# Editing a nanobody against a YCII-related protein

A phenylalanine on a short helix offers a broad, oily ring at this site on a YCII-related domain-containing protein from Hyphomicrobiales. Nearby lie prolines and a helical stretch rich in charged residues. The binder is a nanobody, numbered sequentially rather than by an antibody scheme. All structures here are computed, so every effect on binding is a prediction rather than a measurement.

Target sequence: MAGNDGPRETTAPTIFHCRLIPPRPDFAFTLTEEERELMGRHADYLRGKLAEGTMILAGPVADPAGPWGLLILRVGSEAEARAVTDGDPVSNSGRGFRYEILPLISAIL

Starting nanobody: EVQLVESGGGLVQAGGSLRLSCVASGIGYDLHWRAWYRQPPGNERDWVATILSSTYAAADSVKGRFTVSRDNAKNTLYLQMNSLEPEDTATYYCWDLLGYIWGQGTLVTVSS

Backbone model:
């Protein structure tokens, strides 16, 4: 059963944990009308990524320090993951949203 | 398709109670942010309360009188409104943050 534990030529990750950090810890509870409209465009963007298979799932995380958005992406590199998050309307809004991207070492799917 | 449907509105005398329901459809839907907003006649839509997981926050004007709860098995969010005042008269809307979806609203009228 140890037939696959040799070094691989590339072990580049294909699954990325992306954390969407809102502009403020209480964002989810204090949305302005403009922020609600922006979140609508964000949701449309993510639905597109889900439909094309780029994103496996997304959802808000109930962090006691303030909710944040989780995306799990399946792409071929960190550069591709960054391109996806940079394309998100929230990233281009100038409102202080940030993405932190980390690869998964392995995944059970 | 994701949908939100509010119900439970009606006419009630001041001091009375109503419970509003927001039924959501969609797999995994109760994992999303949901909120109650209200639009008084002739006014803009105001935030009432937001729930995420088991934690909720409410506007100062309704704190202590309104409570939010959910029934995950039914994909339903509730707004329990007690000690109603004429100023609570409004169309009440359910909102889903991730889906950017409003329900159609349910009218609450509080008479003196």
């Amino acid at each position: 059963m140890a037939g696959n534990d040799g070094p691989r030529e590339t072990t580049a990750p294909t699954i990325f944990h992306c954390r969407l950090i809102p502009p403020r810890p209480d964002f989810a509870f204090t949305l302005t009308e403009e922020e609600r409209e922006l979140m609508g465009r964000h949701a449309d963007y993510l639905r597109g990524k889900l439909a094309e298979g780029t994103m496996i799932l997304a959802g808000p995380v109930a962090d006691p320090a303030g909710p944040w958005g989780l995306l799990i992406l399946r792409v071929g590199s960190e550069a591709e993951a960054r391109a996806v998050t940079d394309g998100d309307p929230v990233s281009n809004s100038g409102r202080g949203f940030r993405y932190e991207i980390l690869p998964l070492i392995s995944a059970i799917l | 398709e994701v949908q939100l449907v509010e119900s439970g509105g009606g006419l009630v005398q001041a001091g009375g109670s109503l419970r509003l329901s927001c039924v959501a459809s969609g797999i995994g839907y109760d994992l999303h942010w949901r909120a109650w907003y209200r639009q008084p006649p002739g006014n803009e839509r105001d935030w009432v309360a937001t729930i995420l997981s088991s934690t909720y926050a409410a506007a100062d004007s309704v704190k202590g009188r309104f409570t939010v709860s959910r029934d995950n098995a039914k994909n339903t969010l509730y707004l329990q409104m007690n000690s109603l005042e004429p100023e609570d008269t409004a169309t009440y809307y359910c909102w889903d943050l991730l889906g950017y979806i409003w329900g159609q609203g349910t009218l609450v009228t509080v008479s003196s």

Each trial edits the best design so far, called the template, and is judged against it. Edits are always to the binder, whose binding loops are CDR1, CDR2 and CDR3.

## Trial 1: p.Leu52Gln

Q: What happens when Leu52 in CDR2 becomes glutamine?

A: The edit is expected to reduce affinity, and the template stays. Leucine rests against the target's Pro60 and Pro67, whereas the glutamine variant cannot be placed reliably on the target. A polar amide probably makes a poor partner for those nonpolar rings.

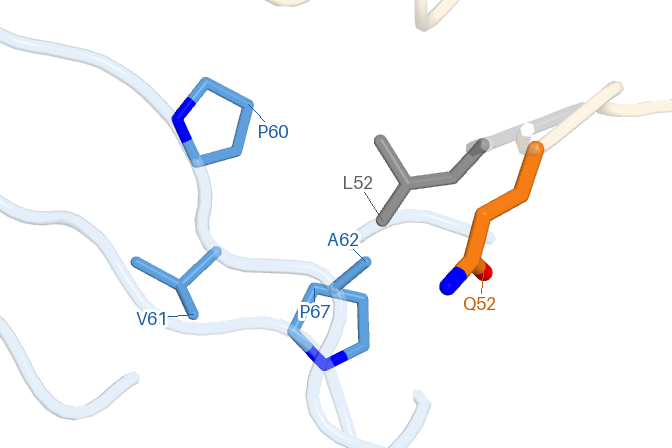
Binder edit p.Leu52Gln beside target Pro60 and Pro67, with the old side chain gray, the new one orange and target residues blue. Here and below, any dashes link polar atoms that lie close in one sampled model; the text follows the consensus of the predictions, so the two can differ.

## Trial 2: p.Ala57Arg

Q: How does arginine compare with Ala57 in CDR2?

A: It outperforms alanine in silico and joins the template. Both lie against the target's Phe29, but arginine can cover more of the ring. Its positive charge may also suit the target's nearby Asp26.

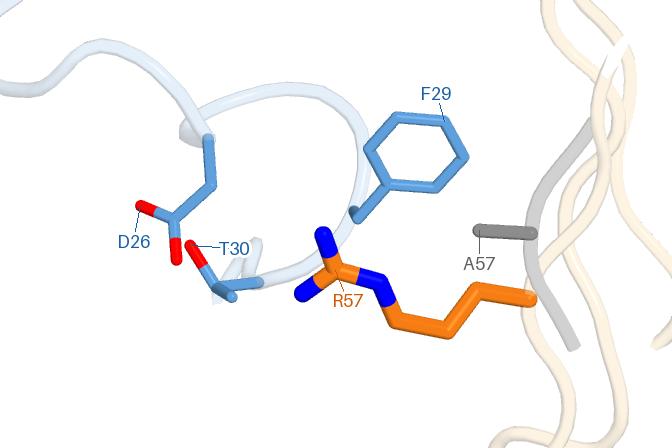
Binder edit p.Ala57Arg with target Asp26, Phe29 and Thr30.

## Trial 3: p.Tyr100Asn

Q: What does exchanging Tyr100 in CDR3 for asparagine do?

A: It is expected to enhance affinity greatly, and is carried forward. Tyrosine leans on the target's Glu37 and Gly40. Asparagine fits against Gly40 and Asp44, hydrogen bonding to the Gly40 backbone and to Asp44. Glycine leaves the helix backbone exposed, which likely favors a compact amide. Elsewhere, binder Trp33 gains contact with target Met39, while binder Trp95 leaves target Leu31.

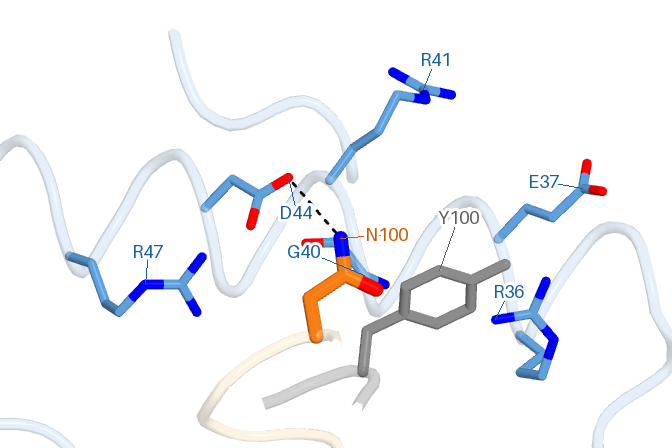
Binder edit p.Tyr100Asn with target Glu37, Gly40, Asp44 and their neighbors.

## Trial 4: p.Thr55Gln

Q: What follows when glutamine replaces Thr55 in CDR2?

A: Predicted affinity is about the same, so threonine stays. Both residues only graze the target's Phe29, and the longer side chain finds no new partner.

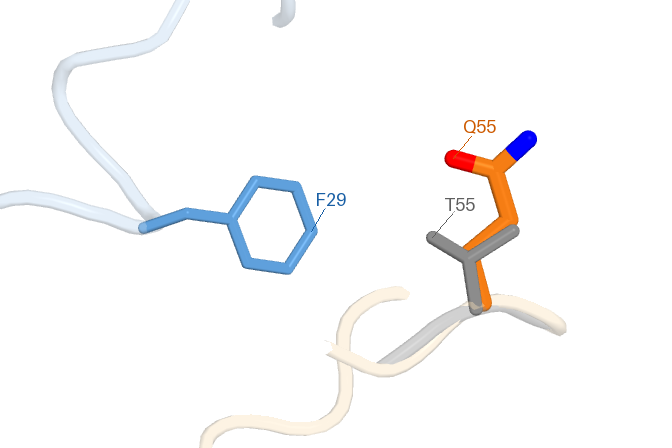
Binder edit p.Thr55Gln with target Phe29.

## Trial 5: p.Leu97Ile

Q: Does it matter whether CDR3 has leucine or isoleucine at position 97?

A: The two perform alike in silico, and Leu97 remains. Each nestles against the target's Met39, whose flexible, nonpolar side chain can presumably accommodate either branching pattern.

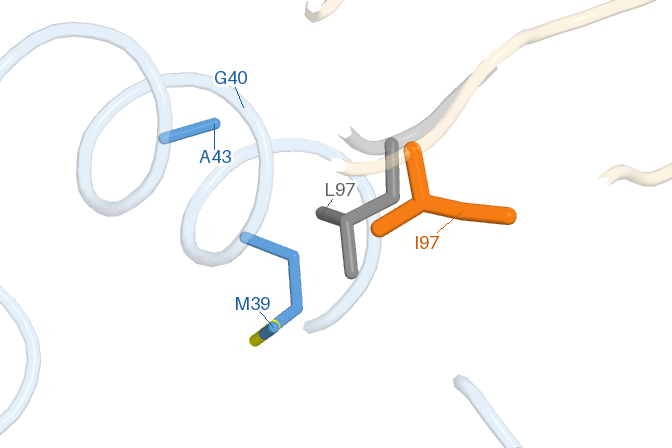
Binder edit p.Leu97Ile with target Met39, Gly40 and Ala43.

## Trial 6: p.Ser53Lys

Q: How does the design fare with lysine in place of Ser53 in CDR2?

A: The edit is expected neither to help nor to hurt, and is set aside. Serine just brushes the target's Ala62, and lysine keeps no lasting contact. There seems to be little to lose here.

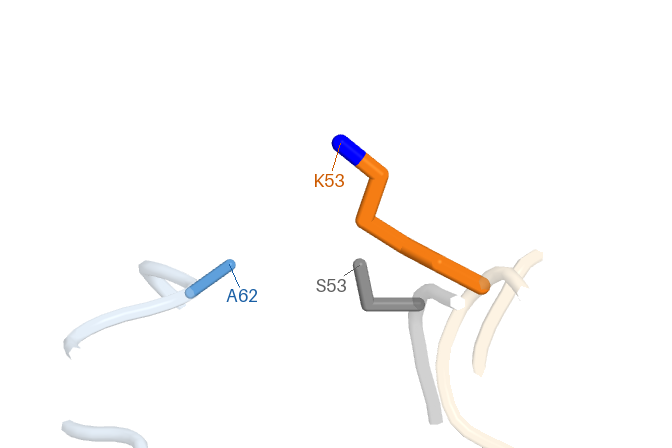
Binder edit p.Ser53Lys with target Ala62.

## Trial 7: p.Thr50Asn

Q: What is the effect of turning Thr50 in CDR2 into asparagine?

A: This is expected to hurt, so the template keeps threonine. Asparagine trades packing on the target's Phe29 for a hydrogen bond to the backbone of target Ala28. Binder Arg57 also loses the salt bridge it makes with target Asp26 in the template, and binder Trp33 parts from target Met39. The new bond apparently cannot make up for the altered fit.

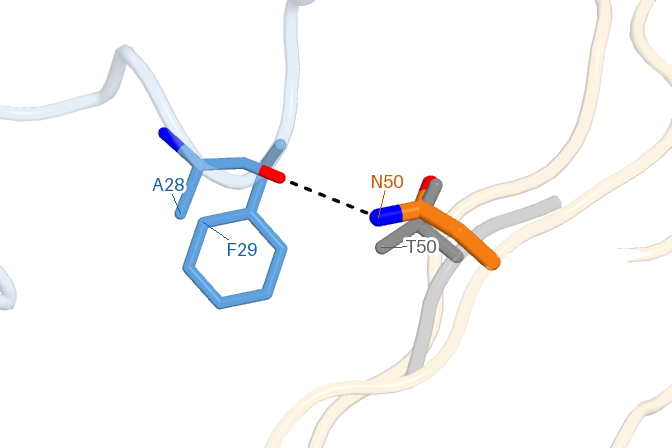
Binder edit p.Thr50Asn with target Ala28 and Phe29.

## Trial 8: p.Tyr56Arg

Q: What if Tyr56 in CDR2 becomes arginine?

A: The variant underperforms in silico and is dropped. Tyrosine skims the target's Phe29, while arginine holds no steady contact. The salt bridge from binder Arg57 to target Asp26 also disappears, perhaps because an adjacent positive charge unsettles Arg57.

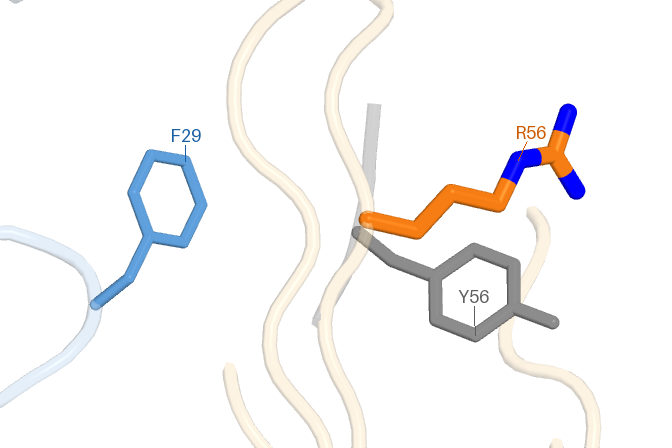
Binder edit p.Tyr56Arg with target Phe29.

## Trial 9: p.Thr50Ile

Q: How does isoleucine do in place of Thr50?

A: It is expected to reduce affinity, and threonine stays. Isoleucine still presses on the target's Phe29, so the contacts do not explain the drop. Taken with asparagine, it suggests that threonine's particular size and shape suit this spot.

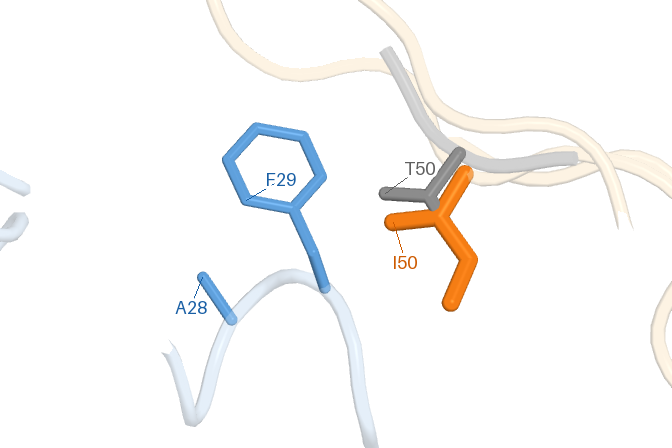
Binder edit p.Thr50Ile with target Ala28 and Phe29.

## Trial 10: p.Asn100Ser

Q: What comes of replacing Asn100 in CDR3 with serine?

A: The edit is expected to hurt badly, and asparagine is retained. The hydrogen bonds to the target's Gly40 backbone and Asp44 vanish, leaving only a faint touch on Gly40. Binder Trp95 regains target Leu31, evidently without compensating. Serine is probably too short to span the partners that the amide reaches.

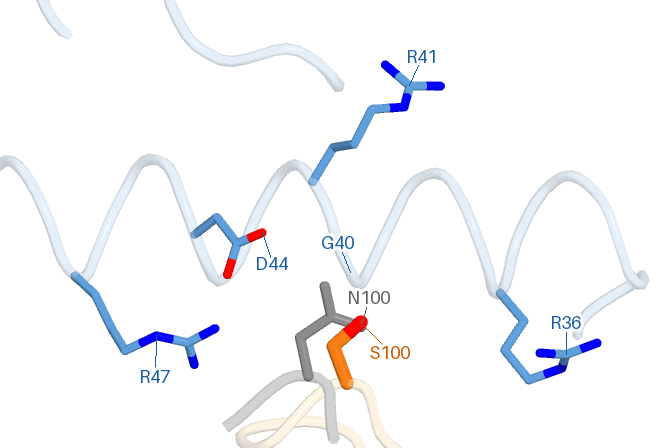
Binder edit p.Asn100Ser with target Gly40, Asp44 and their neighbors.

## Trial 11: p.Leu52Ile

Q: How does isoleucine compare with Leu52 in CDR2?

A: No clear change in affinity is predicted, so leucine stays. In this template it contacts the target's Phe29, Pro60 and Pro67. Isoleucine shifts to Ala28 and Phe29, and binder Trp33 loses target Met39. Given the glutamine result, nonpolar character may matter more here than the exact partners.

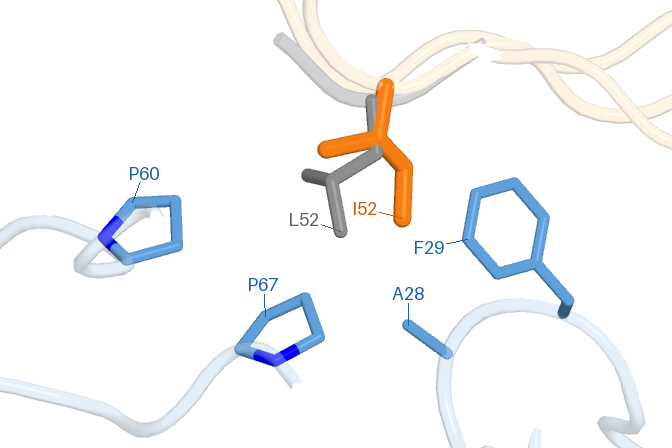
Binder edit p.Leu52Ile with target Ala28, Phe29, Pro60 and Pro67.

## Trial 12: p.Thr55Asn

Q: What does asparagine do in place of Thr55?

A: It ties with the template in silico and is not kept. Like threonine and glutamine, it makes only glancing contact with the target's Phe29, as might be expected at the rim of an interface.

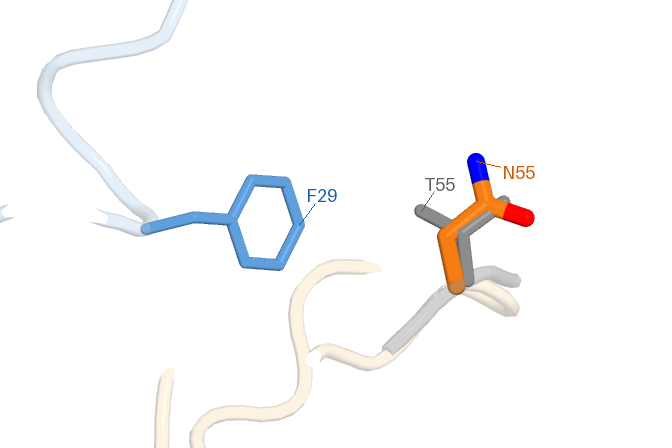
Binder edit p.Thr55Asn with target Phe29.

## Trial 13: p.Trp33Tyr

Q: What happens when Trp33 in CDR1 becomes tyrosine?

A: Affinity is expected to hold roughly steady, and tryptophan remains. Its large ring system touches the target's Phe27, Ala28, Leu31 and Met39. Tyrosine keeps only Ala28 but adds a hydrogen bond to that residue's backbone, which may offset the lost packing.

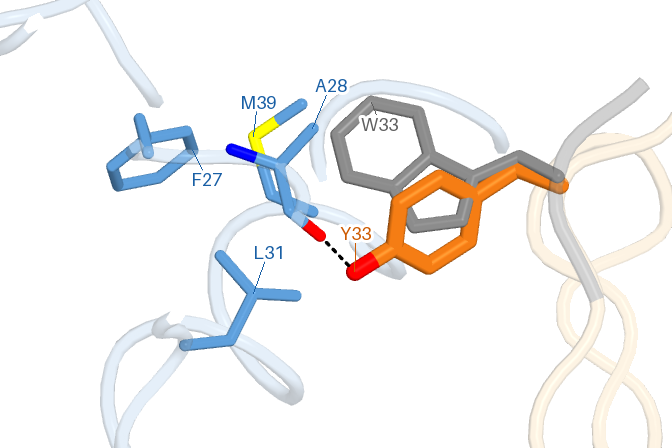
Binder edit p.Trp33Tyr with target Phe27, Ala28, Leu31 and Met39.

## Trial 14: p.Tyr56Met

Q: How does the design respond to methionine at Tyr56?

A: The edit is neutral in silico, leaving the template as it is. Methionine gives up tyrosine's light touch on the target's Phe29, just as arginine does. Arginine's penalty therefore more likely reflects its charge or its effect on binder Arg57 than the missing ring.

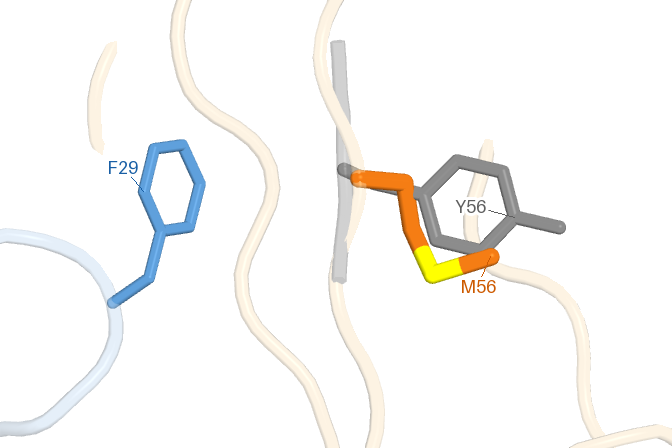
Binder edit p.Tyr56Met with target Phe29.

## Trial 15: p.Gly99Asn

Q: What results from changing Gly99 in CDR3 to asparagine?

A: Little difference in affinity is expected, so glycine stays. Glycine hydrogen bonds to the target's Arg47 through its backbone, and asparagine also bonds to Arg47, plausibly an even exchange. Binder Trp33 loses target Met39 without evident cost.

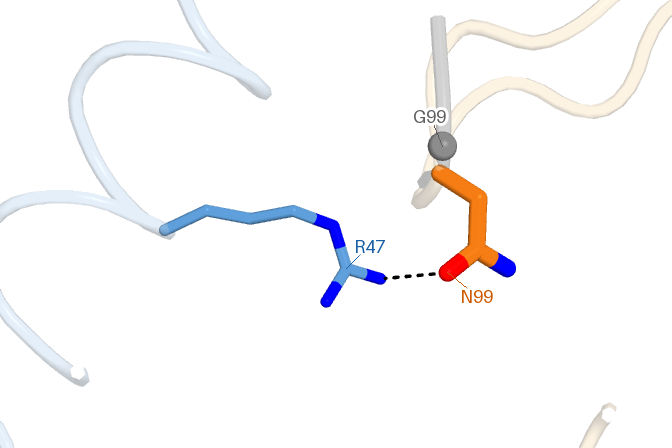
Binder edit p.Gly99Asn with target Arg47.

## Trial 16: p.Leu31Ser

Q: What if the binder's Leu31, in CDR1, becomes serine?

A: This is expected to help, and serine enters the template. Neither residue makes lasting contact with the target, and binder Trp33 loses target Met39, so the contacts leave the gain unexplained. A small polar residue may simply suit this loop better.

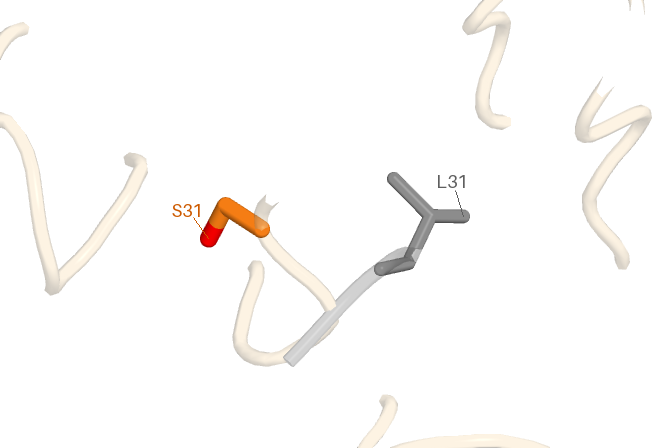
Binder edit p.Leu31Ser, with no target residue close enough to be drawn.

## Trial 17: p.Arg57Tyr

Q: How does tyrosine compare with Arg57 in CDR2?

A: Tyrosine underperforms in silico, so arginine is kept. Both rest on the target's Phe29, but tyrosine cannot form the salt bridge to Asp26, and binder Thr50 loses its own contact with Phe29. Alanine also trails arginine, suggesting that charge matters alongside packing.

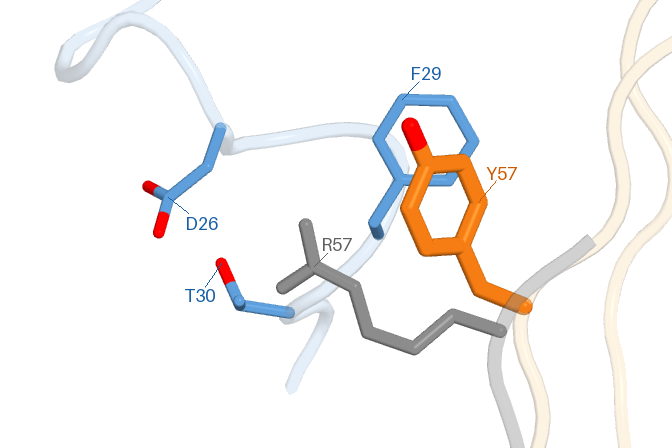
Binder edit p.Arg57Tyr with target Asp26, Phe29 and Thr30.

## Trial 18: p.Leu97Ile

Q: What does isoleucine at position 97 do now that the template carries Ser31?

A: Predicted affinity again stays level, and leucine remains. Either residue sits against the target's Met39. Binder Trp33 swaps target Pro60 for Met39, and binder Trp95 picks up target Leu31, with no apparent net benefit.

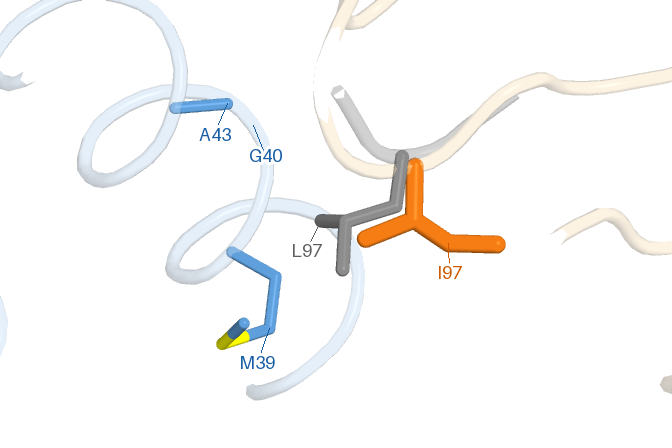
Binder edit p.Leu97Ile with target Met39, Gly40 and Ala43.

## Trial 19: p.Thr55Gln

Q: How does glutamine at position 55 fare in the Ser31 template?

A: It matches threonine in silico and is not adopted. Threonine now sits more firmly on the target's Phe29, while glutamine only grazes it, so this contact seems to contribute little.

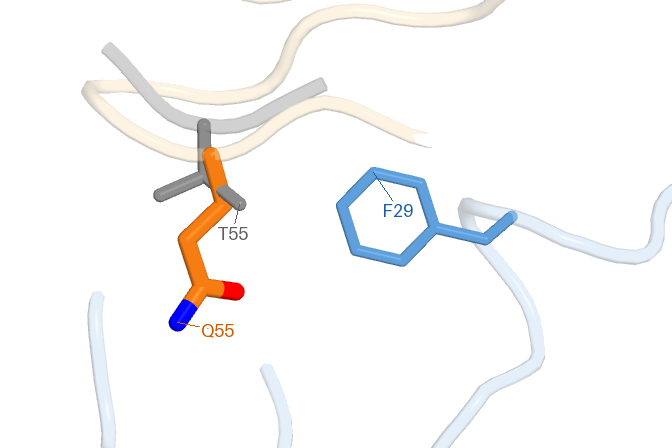
Binder edit p.Thr55Gln with target Phe29.

## The resulting design

The best design carries p.Leu31Ser, p.Ala57Arg and p.Tyr100Asn. It far outperforms the start in silico, and its interface is modeled with confidence.

Final nanobody: EVQLVESGGGLVQAGGSLRLSCVASGIGYDSHWRAWYRQPPGNERDWVATILSSTYRAADSVKGRFTVSRDNAKNTLYLQMNSLEPEDTATYYCWDLLGNIWGQGTLVTVSS

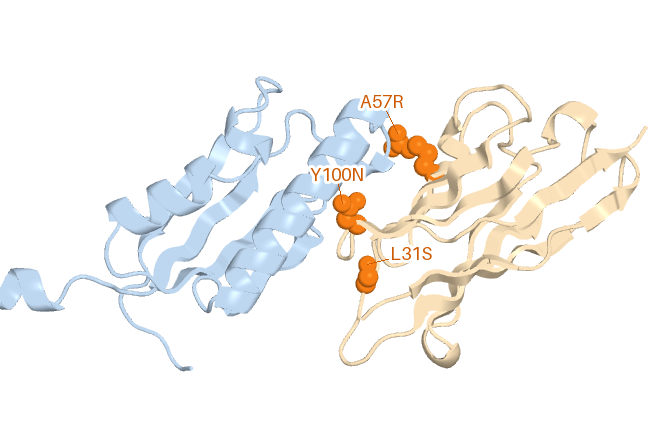
The whole final complex, with the target pale blue, the binder pale orange and side chains that differ from the start as orange spheres.

## What this target wants from a binder

The predictions favor, above all, asparagine at binder position 100, where a compact amide can hydrogen bond to the target's Gly40 backbone and Asp44. Tyrosine and serine both do far worse. Beside it, the backbones of binder Leu98 and Gly99 bond to target Arg47.

Around the target's Phe29, the models prefer threonine at binder position 50, leucine or isoleucine at 52, and arginine at 57, which also pairs with target Asp26. They accept tryptophan or tyrosine at binder position 33 against target Ala28, and leucine or isoleucine at 97 against target Met39. Serine is favored over leucine at binder position 31, away from the contact surface.

Binder Tyr37, Trp95 and Trp102 pack against target Arg36. Binder Arg45 forms a salt bridge with target Glu33, though it also lies near the like-charged Arg36. No trial edits these positions, so their importance is untested.

The predictions argue against glutamine at binder position 52, asparagine or isoleucine at 50, arginine at 56, and alanine or tyrosine at 57. The edits tried at 53, 55 and 99 make little predicted difference.